# Fitting a helical minibinder to a DUF4810 protein

The surface this binder covers has a stretch rich in aromatic side chains, a run of helices bearing leucines and glutamates, and a proline and glycine in between. It belongs to a DUF4810 domain-containing protein from Aliidiomarina.

Target sequence: MKRIIILACSLLLIAGCQSTPNTYYAWGNYEDALFANYHEPEAREEELTKYLNFLESTPRNNLRFGPGLFAEAGTFMLERGDVGRAIQFYELESANWPESKPLMETLITNLKARNMQAEESTHD

Starting binder, 70 residues: ISEEEMKKLKKLLEEYMKSNMKLAEAPMKAAAKALGVSSEEAEKEAKKVLKMMEKMFKSQMERVMKLMSQ

Modelled complex:
């Protein structure tokens, strides 16, 4: 009975892994990175590092990075207070996905203005 | 940040999501058909990917709205 339950659980895990196909877009570990960011503080840094490394890679089979993945990296950086890297990722999203440009340009402009105000406040 | 600026940002986020989802739908179905899958299988796979994209964009919208409201 326990062996049958273990086999059934293993089959479910395999089917679950196959539910995220990279047939058109490359998604990497995005779902794991997002989940860990909210629900798994212990894995957050590891999954984020995997995600950022994935975005620096060349996807297999000439797949494009999915729309929004660079923007998600930017938002992860912004949540950590790294405004400079957030802007860089939003610029990458804008360069790779024209449909993203209106939002990305608005975010970049706002973040640059906020960053300049913060630097002026740190005057000697 | 004003309520007016937050409304404008929310509208931009919604348009960002809709534009990218609409753009991706037809090419995903065409790519799946070119690989030899049936029209029904191609539509089923595209629907799964579009659901993942919708979940991602909705999560991103909430987080961006929160961060920019600070």

The binder lays two helices across this surface, the first against target Y24, Y25 and the region around L103, the second running from target W27 past E72 to R114. Every structure and verdict here is computed, and none has been tested by experiment. Each mutant carries substitutions in the binder and is compared with the current lead, the best design up to that point.

## Along both helices

Q: Binder M52 rests on target W27, and L67 on target L78 and E79. Following M52E+L67I, how does predicted binding compare with the current lead, the starting design?

A: It is worse. E52 finds no lasting partner, while I67 keeps the old contacts and adds a backbone hydrogen bond to target R114. The binder shifts, and its V64 and M68 leave target L107. Lost nonpolar contact may be the cost, but either substitution could be responsible.

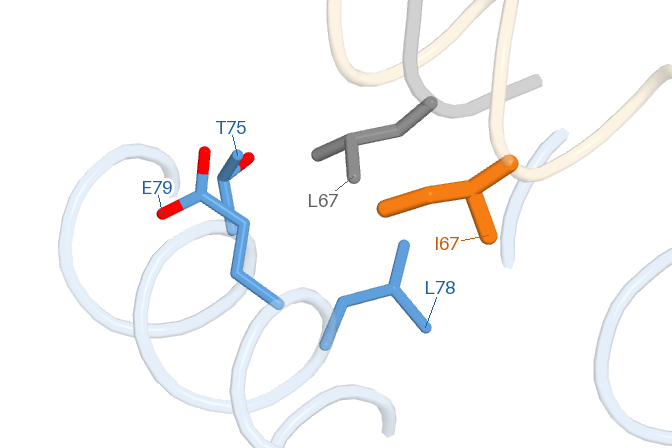
L67I beside target T75, L78 and E79, with the old side chain gray, the new one orange and target residues blue. Only one of the repeated predictions is pictured each time, with dashes for its possible hydrogen bonds; the description keeps to bonds found in a majority of the models.

Q: Binder N20 sits against target P67 and hydrogen-bonds to S100. Would N20K make a stronger or weaker binder?

A: Weaker, by prediction. K20 keeps both contacts and adds a salt bridge to target E93, but the binder moves and its V64 loses target L107. The longer side chain may fit only at the expense of packing elsewhere.

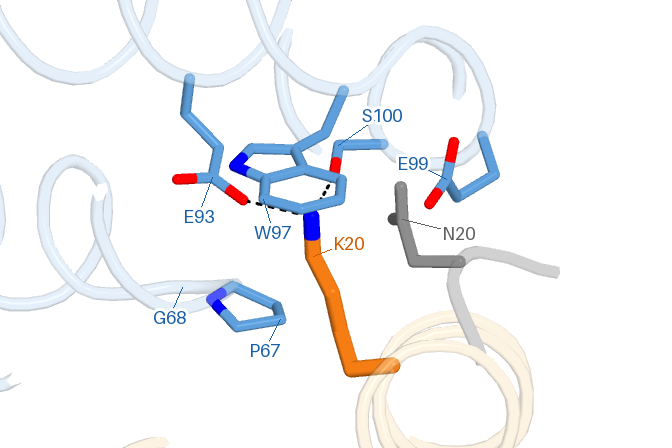
N20K among target P67, E93 and S100.

Q: Binder L9 grazes target L103 and L107, while M56 nestles among target W27, Y30, G68 and E72. How does L9V+M56L rate?

A: Most likely harmful to predicted binding. V9 stays marginal, and L56 retains only target Y30. Branched leucine probably cannot reach where flexible methionine does, though the substitutions are not tested apart.

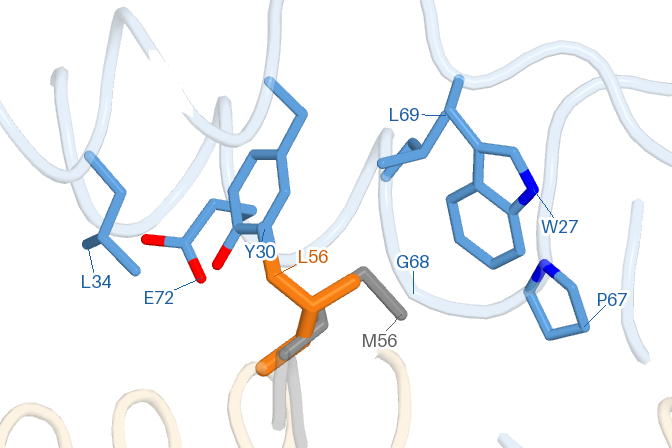
M56L near target W27, Y30, G68 and E72.

Q: Binder Q70, the last residue, only brushes target R114. Which is predicted to bind more tightly, the Q70N mutant or the current lead?

A: Neither; they look equivalent. N70 brushes the same arginine, so shortening this amide seems to matter little. The starting design stays.

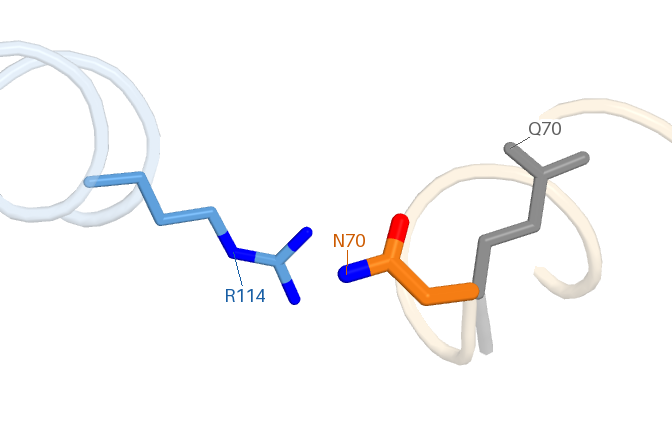
Q70N beside target R114.

## The large side chains

Q: Binder Y16 lies across target S100, L103 and M104, and M52 meets target W27. What does Y16R+M52L do to binding?

A: It weakens predicted binding. The mutant cannot be placed reliably on the target, so there are no new contacts to read. Putting a charge where a ring covered nonpolar residues is a plausible cause, but this pair alone cannot show that.

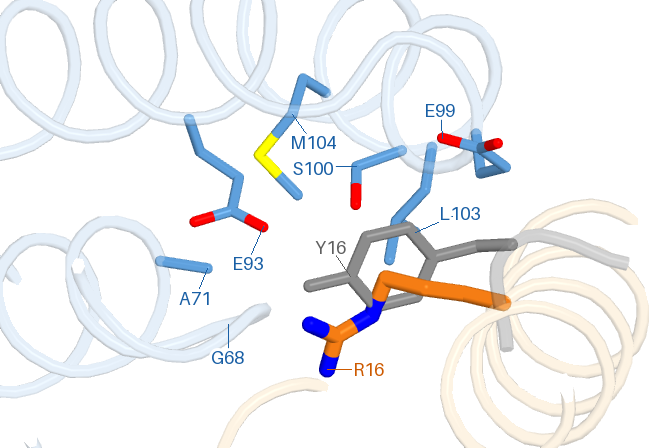
Y16R with target S100, L103 and M104.

Q: Binder M56 fills the site by target W27 and Y30. M68 touches target L107, N110 and L111, with a backbone hydrogen bond to R114. How does the binder compare following M56L+M68I?

A: It is predicted to bind far worse, and its position becomes uncertain. Both methionines give way to shorter, branched side chains, which may loosen the second helix in two places at once.

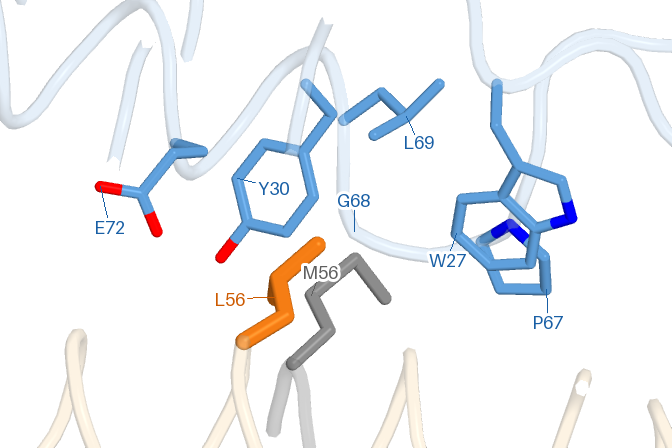
M56L with target W27, Y30, G68 and E72.

Q: Binder M28 leans on target Y24, and M68 on the patch around target L107. Would M28Y+M68V be stronger or weaker?

A: Weaker in the model. Y28 keeps target Y24 and adds a hydrogen bond to the backbone of P21, but V68 holds only its backbone bond to target R114. Valine appears too short for the leucine patch, although M28Y may share the blame.

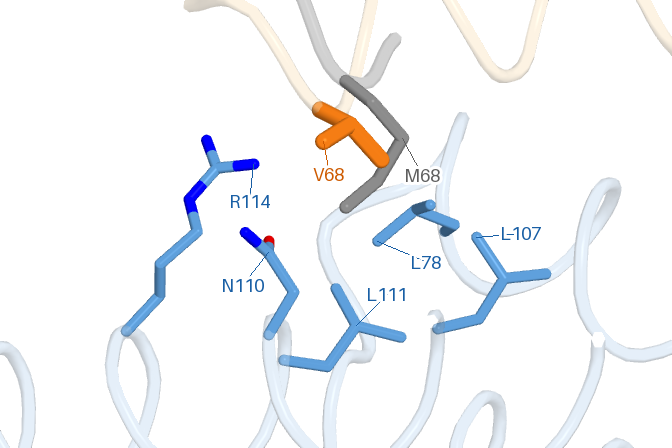
M68V near target L107, N110, L111 and R114.

Q: Binder R63 forms salt bridges with target E72 and E79, hydrogen-bonds to Y38 and touches T75. M56 sits nearby, also against target E72. How does M56K+R63V rate?

A: Very harmful, by prediction, with no dependable placement of the binder. Valine cannot replace arginine's polar bonds, and lysine brings a charge into a partly aromatic site. Either could be costly.

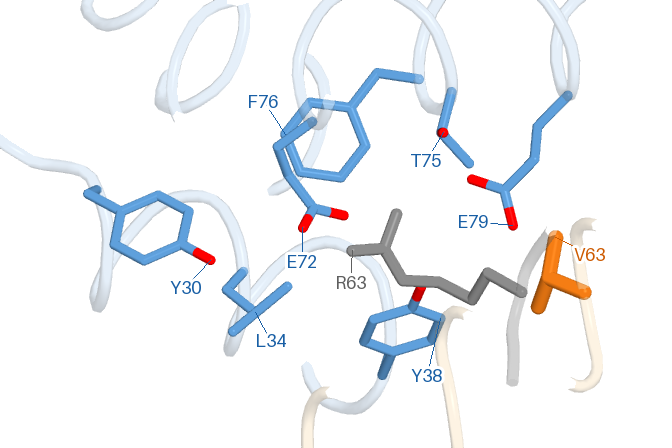
R63V with target Y38, E72, T75 and E79.

## Around target W27

Q: Binder M52 touches target W27. Which should bind more tightly, the M52L mutant or the current lead?

A: The mutant is predicted to, and it becomes the current lead. L52 contacts both target W27 and E31, and binder S59 gains a hydrogen bond to target Y38. Leucine favors helices and may sit more snugly against the ring. This also points to Y16R as the trouble in Y16R+M52L.

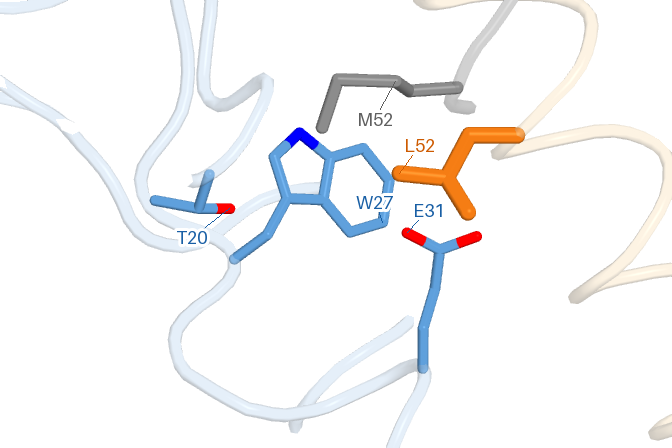
M52L beside target W27 and E31.

Q: Binder M56 occupies the space between target W27, Y30, G68 and E72. What does M56F do?

A: It greatly weakens predicted binding. F56 meets target L34 instead, and the binder shifts, breaking its contacts from N20 to target S100, M28 to target Y24 and L52 to target W27. A rigid ring apparently cannot fit where methionine threads in.

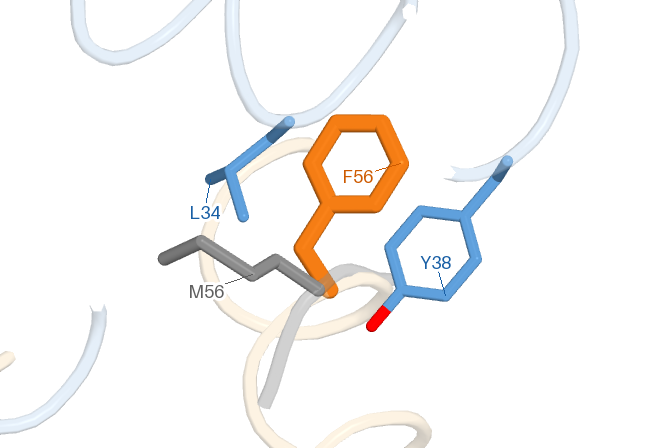
M56F with target L34 and Y38, the old binder laid onto the new pose.

Q: Binder L52 touches target W27 and E31. Following L52K, how does the binder compare with the current lead?

A: Its computed binding is worse. K52 keeps both neighbors and forms a salt bridge with target E31, but binder K55 loses its own bridge to that glutamate, and binder S59 loses its bond to target Y38. The new bridge seems merely to replace an old one. Together with the M52E mutant, this suggests position 52 is better left uncharged.

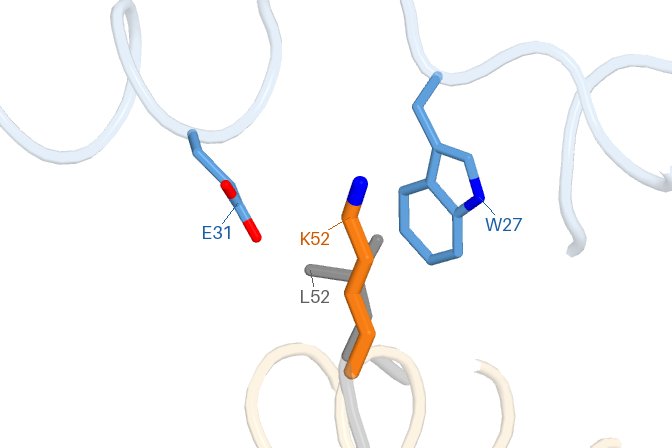
L52K beside target W27 and E31.

Q: Binder V49 lies against target T23 and Y24, while S69 has no regular partner. Would V49N+S69A be stronger or weaker?

A: Stronger, by prediction, and both substitutions enter the current lead. N49 hydrogen-bonds to target W27, while binder M28, A31 and E45 gain contacts along target T23 to Y25. A69 remains out of contact. The new bond may help, as may alanine's preference for helices, and their shares cannot be separated.

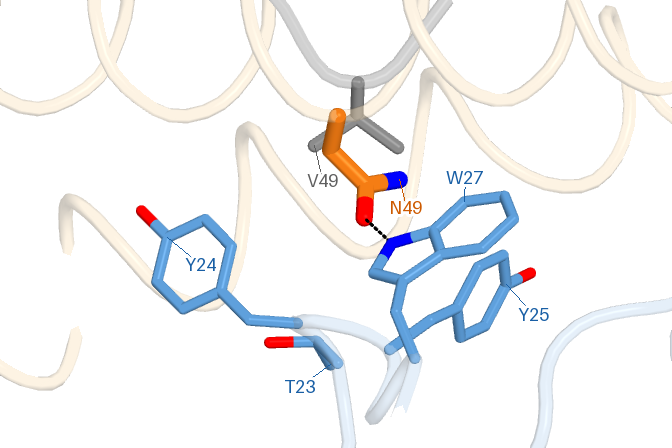
V49N among target T23, Y24, Y25 and W27.

## The first helix and the interface rim

Q: Binder P27 now only skims target T23, and K55 forms a salt bridge with target E31. How does P27E+K55R rate?

A: Most likely beneficial to predicted binding, and the current lead takes both. E27 hydrogen-bonds to target Y25 and pairs with R64, while R55 has no consistent contact. Binder F57 also reaches target G68. The new polar bonds and the removal of a proline from a helix are plausible reasons, though P27E is never tried alone.

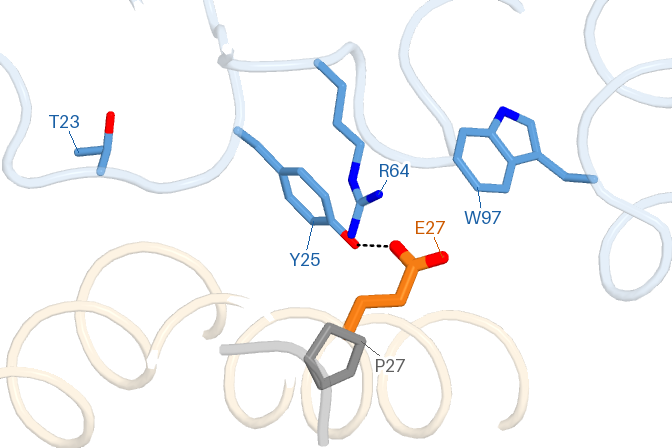
P27E with target T23, Y25 and R64.

Q: Binder Y16 still covers target S100, L103 and M104. Which binds more tightly in the model, the Y16R mutant or the current lead?

A: The current lead does. R16 keeps target S100 and L103 but loses M104, and forms no salt bridge despite nearby glutamates. With the substitution isolated, the likely lesson is that this patch prefers a broad ring to a charged chain.

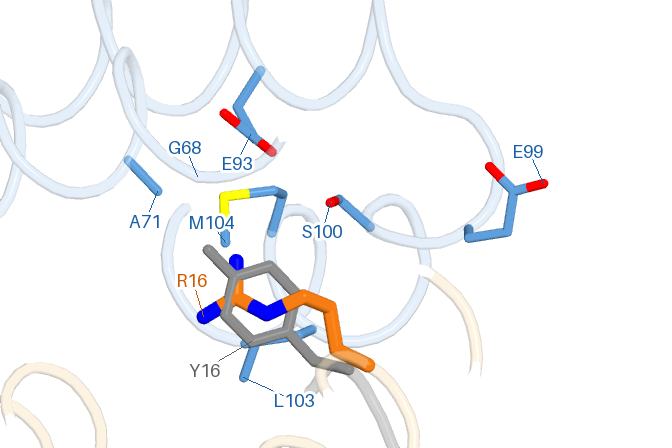
Y16R against target S100, L103 and M104.

Q: Binder A31 touches target Y24. What does A31M do?

A: Nothing notable; predicted binding holds steady. M31 meets target T23 instead, and binder E27 loses its salt bridge to target R64. The extra bulk seems to exchange contacts without a net gain, and A31 stays.

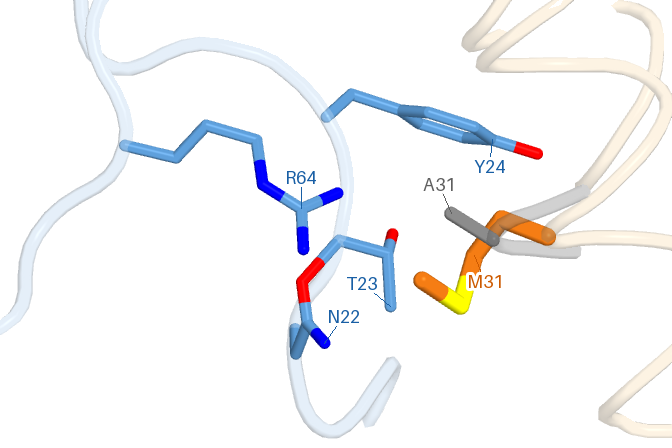
A31M near target T23, Y24 and R64.

Q: Binder Y16 rests on the patch around target L103 and M104, while K48 has no lasting target contact. How does the binder compare following Y16R+K48E?

A: It is predicted to bind worse. R16 again misses target M104, E48 finds no partner, and binder V64 comes off target L107. Y16R alone is also unfavorable, so it probably explains the result.

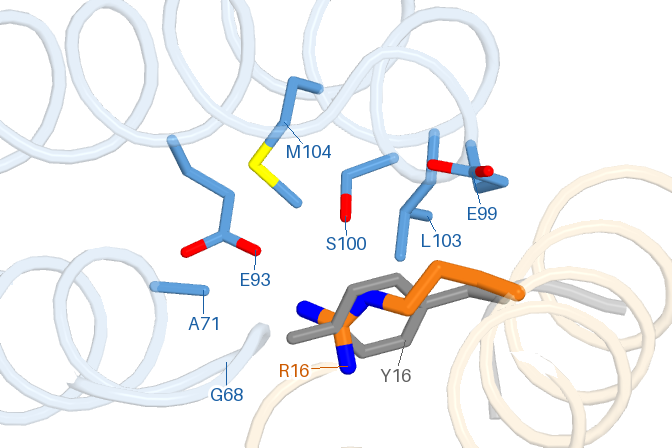
Y16R with target S100, L103 and M104.

Q: Neither binder A46 nor K48 makes regular contact with the target. Would A46I+K48E be stronger or weaker?

A: Neither; predicted binding is comparable. I46 just reaches target Y24, E48 stays free, and binder R55 picks up a salt bridge to target E31. Both substituted positions appear peripheral, and the current lead is kept.

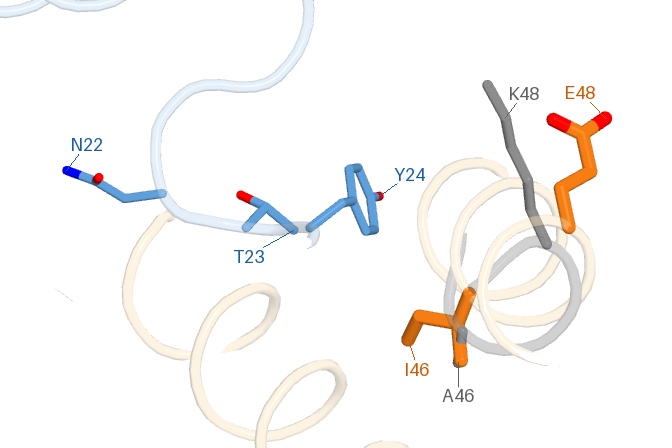
A46I+K48E near target N22, T23 and Y24.

Q: Binder S19 sits against target E99. How does S19D rate?

A: Most likely neutral for predicted binding, so it is not adopted. D19 keeps the contact, and binder R55 again pairs with target E31. Neighboring acids might be expected to repel, and the contacts do not explain why no penalty appears.

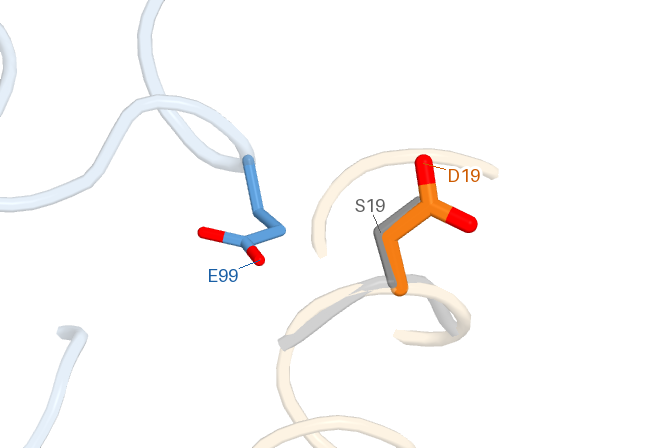
S19D beside target E99.

## The whole interface

The best design carries P27E+V49N+M52L+K55R+S69A. It is predicted to bind far better than the starting design, with a confidently modelled interface.

Final binder: ISEEEMKKLKKLLEEYMKSNMKLAEAEMKAAAKALGVSSEEAEKEAKKNLKLMERMFKSQMERVMKLMAQ

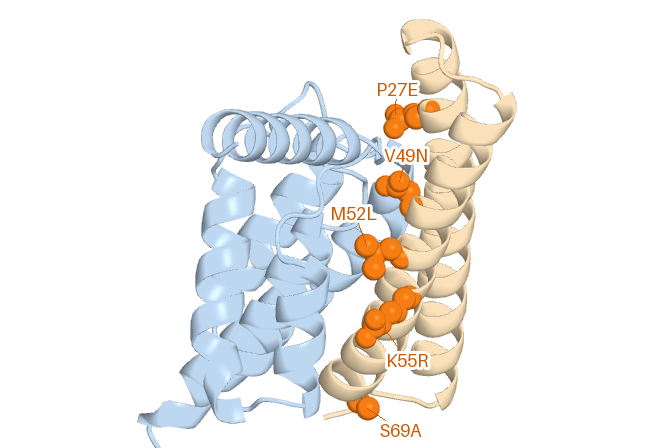
The final complex, with the target pale blue, the binder pale orange and side chains that differ from the start as orange spheres.

On the first helix, the predictions favor a ring at binder position 16, where tyrosine covers target L103 and M104, and a compact polar residue at 20, where asparagine bonds to target S100. Glutamate at 27 suits target Y25 and R64, though it arrives as one of a pair of substitutions.

On the second helix, they favor methionine at 56, where every mutant with a replacement fares worse, and leucine at 52 against target W27. Asparagine at 49 offers that tryptophan a hydrogen bond. Binder Q60 and R63 supply polar partners for target E72, with R63 also reaching E79, while binder V64, L67 and M68 cover target L78 and L107. The evidence for 49, 63, 67 and 68 comes only from paired substitutions, and 60 and 64 are untested.

The predictions argue against arginine at 16, lysine at 20, a charge at 52, a ring at 56 and, more tentatively, branched side chains at 56 or 68. Positions 19, 31, 46, 48 and 70 tolerate the changes tried. Above all, they favor keeping the close packing intact, since a new salt bridge does not help when it displaces contacts the binder already has.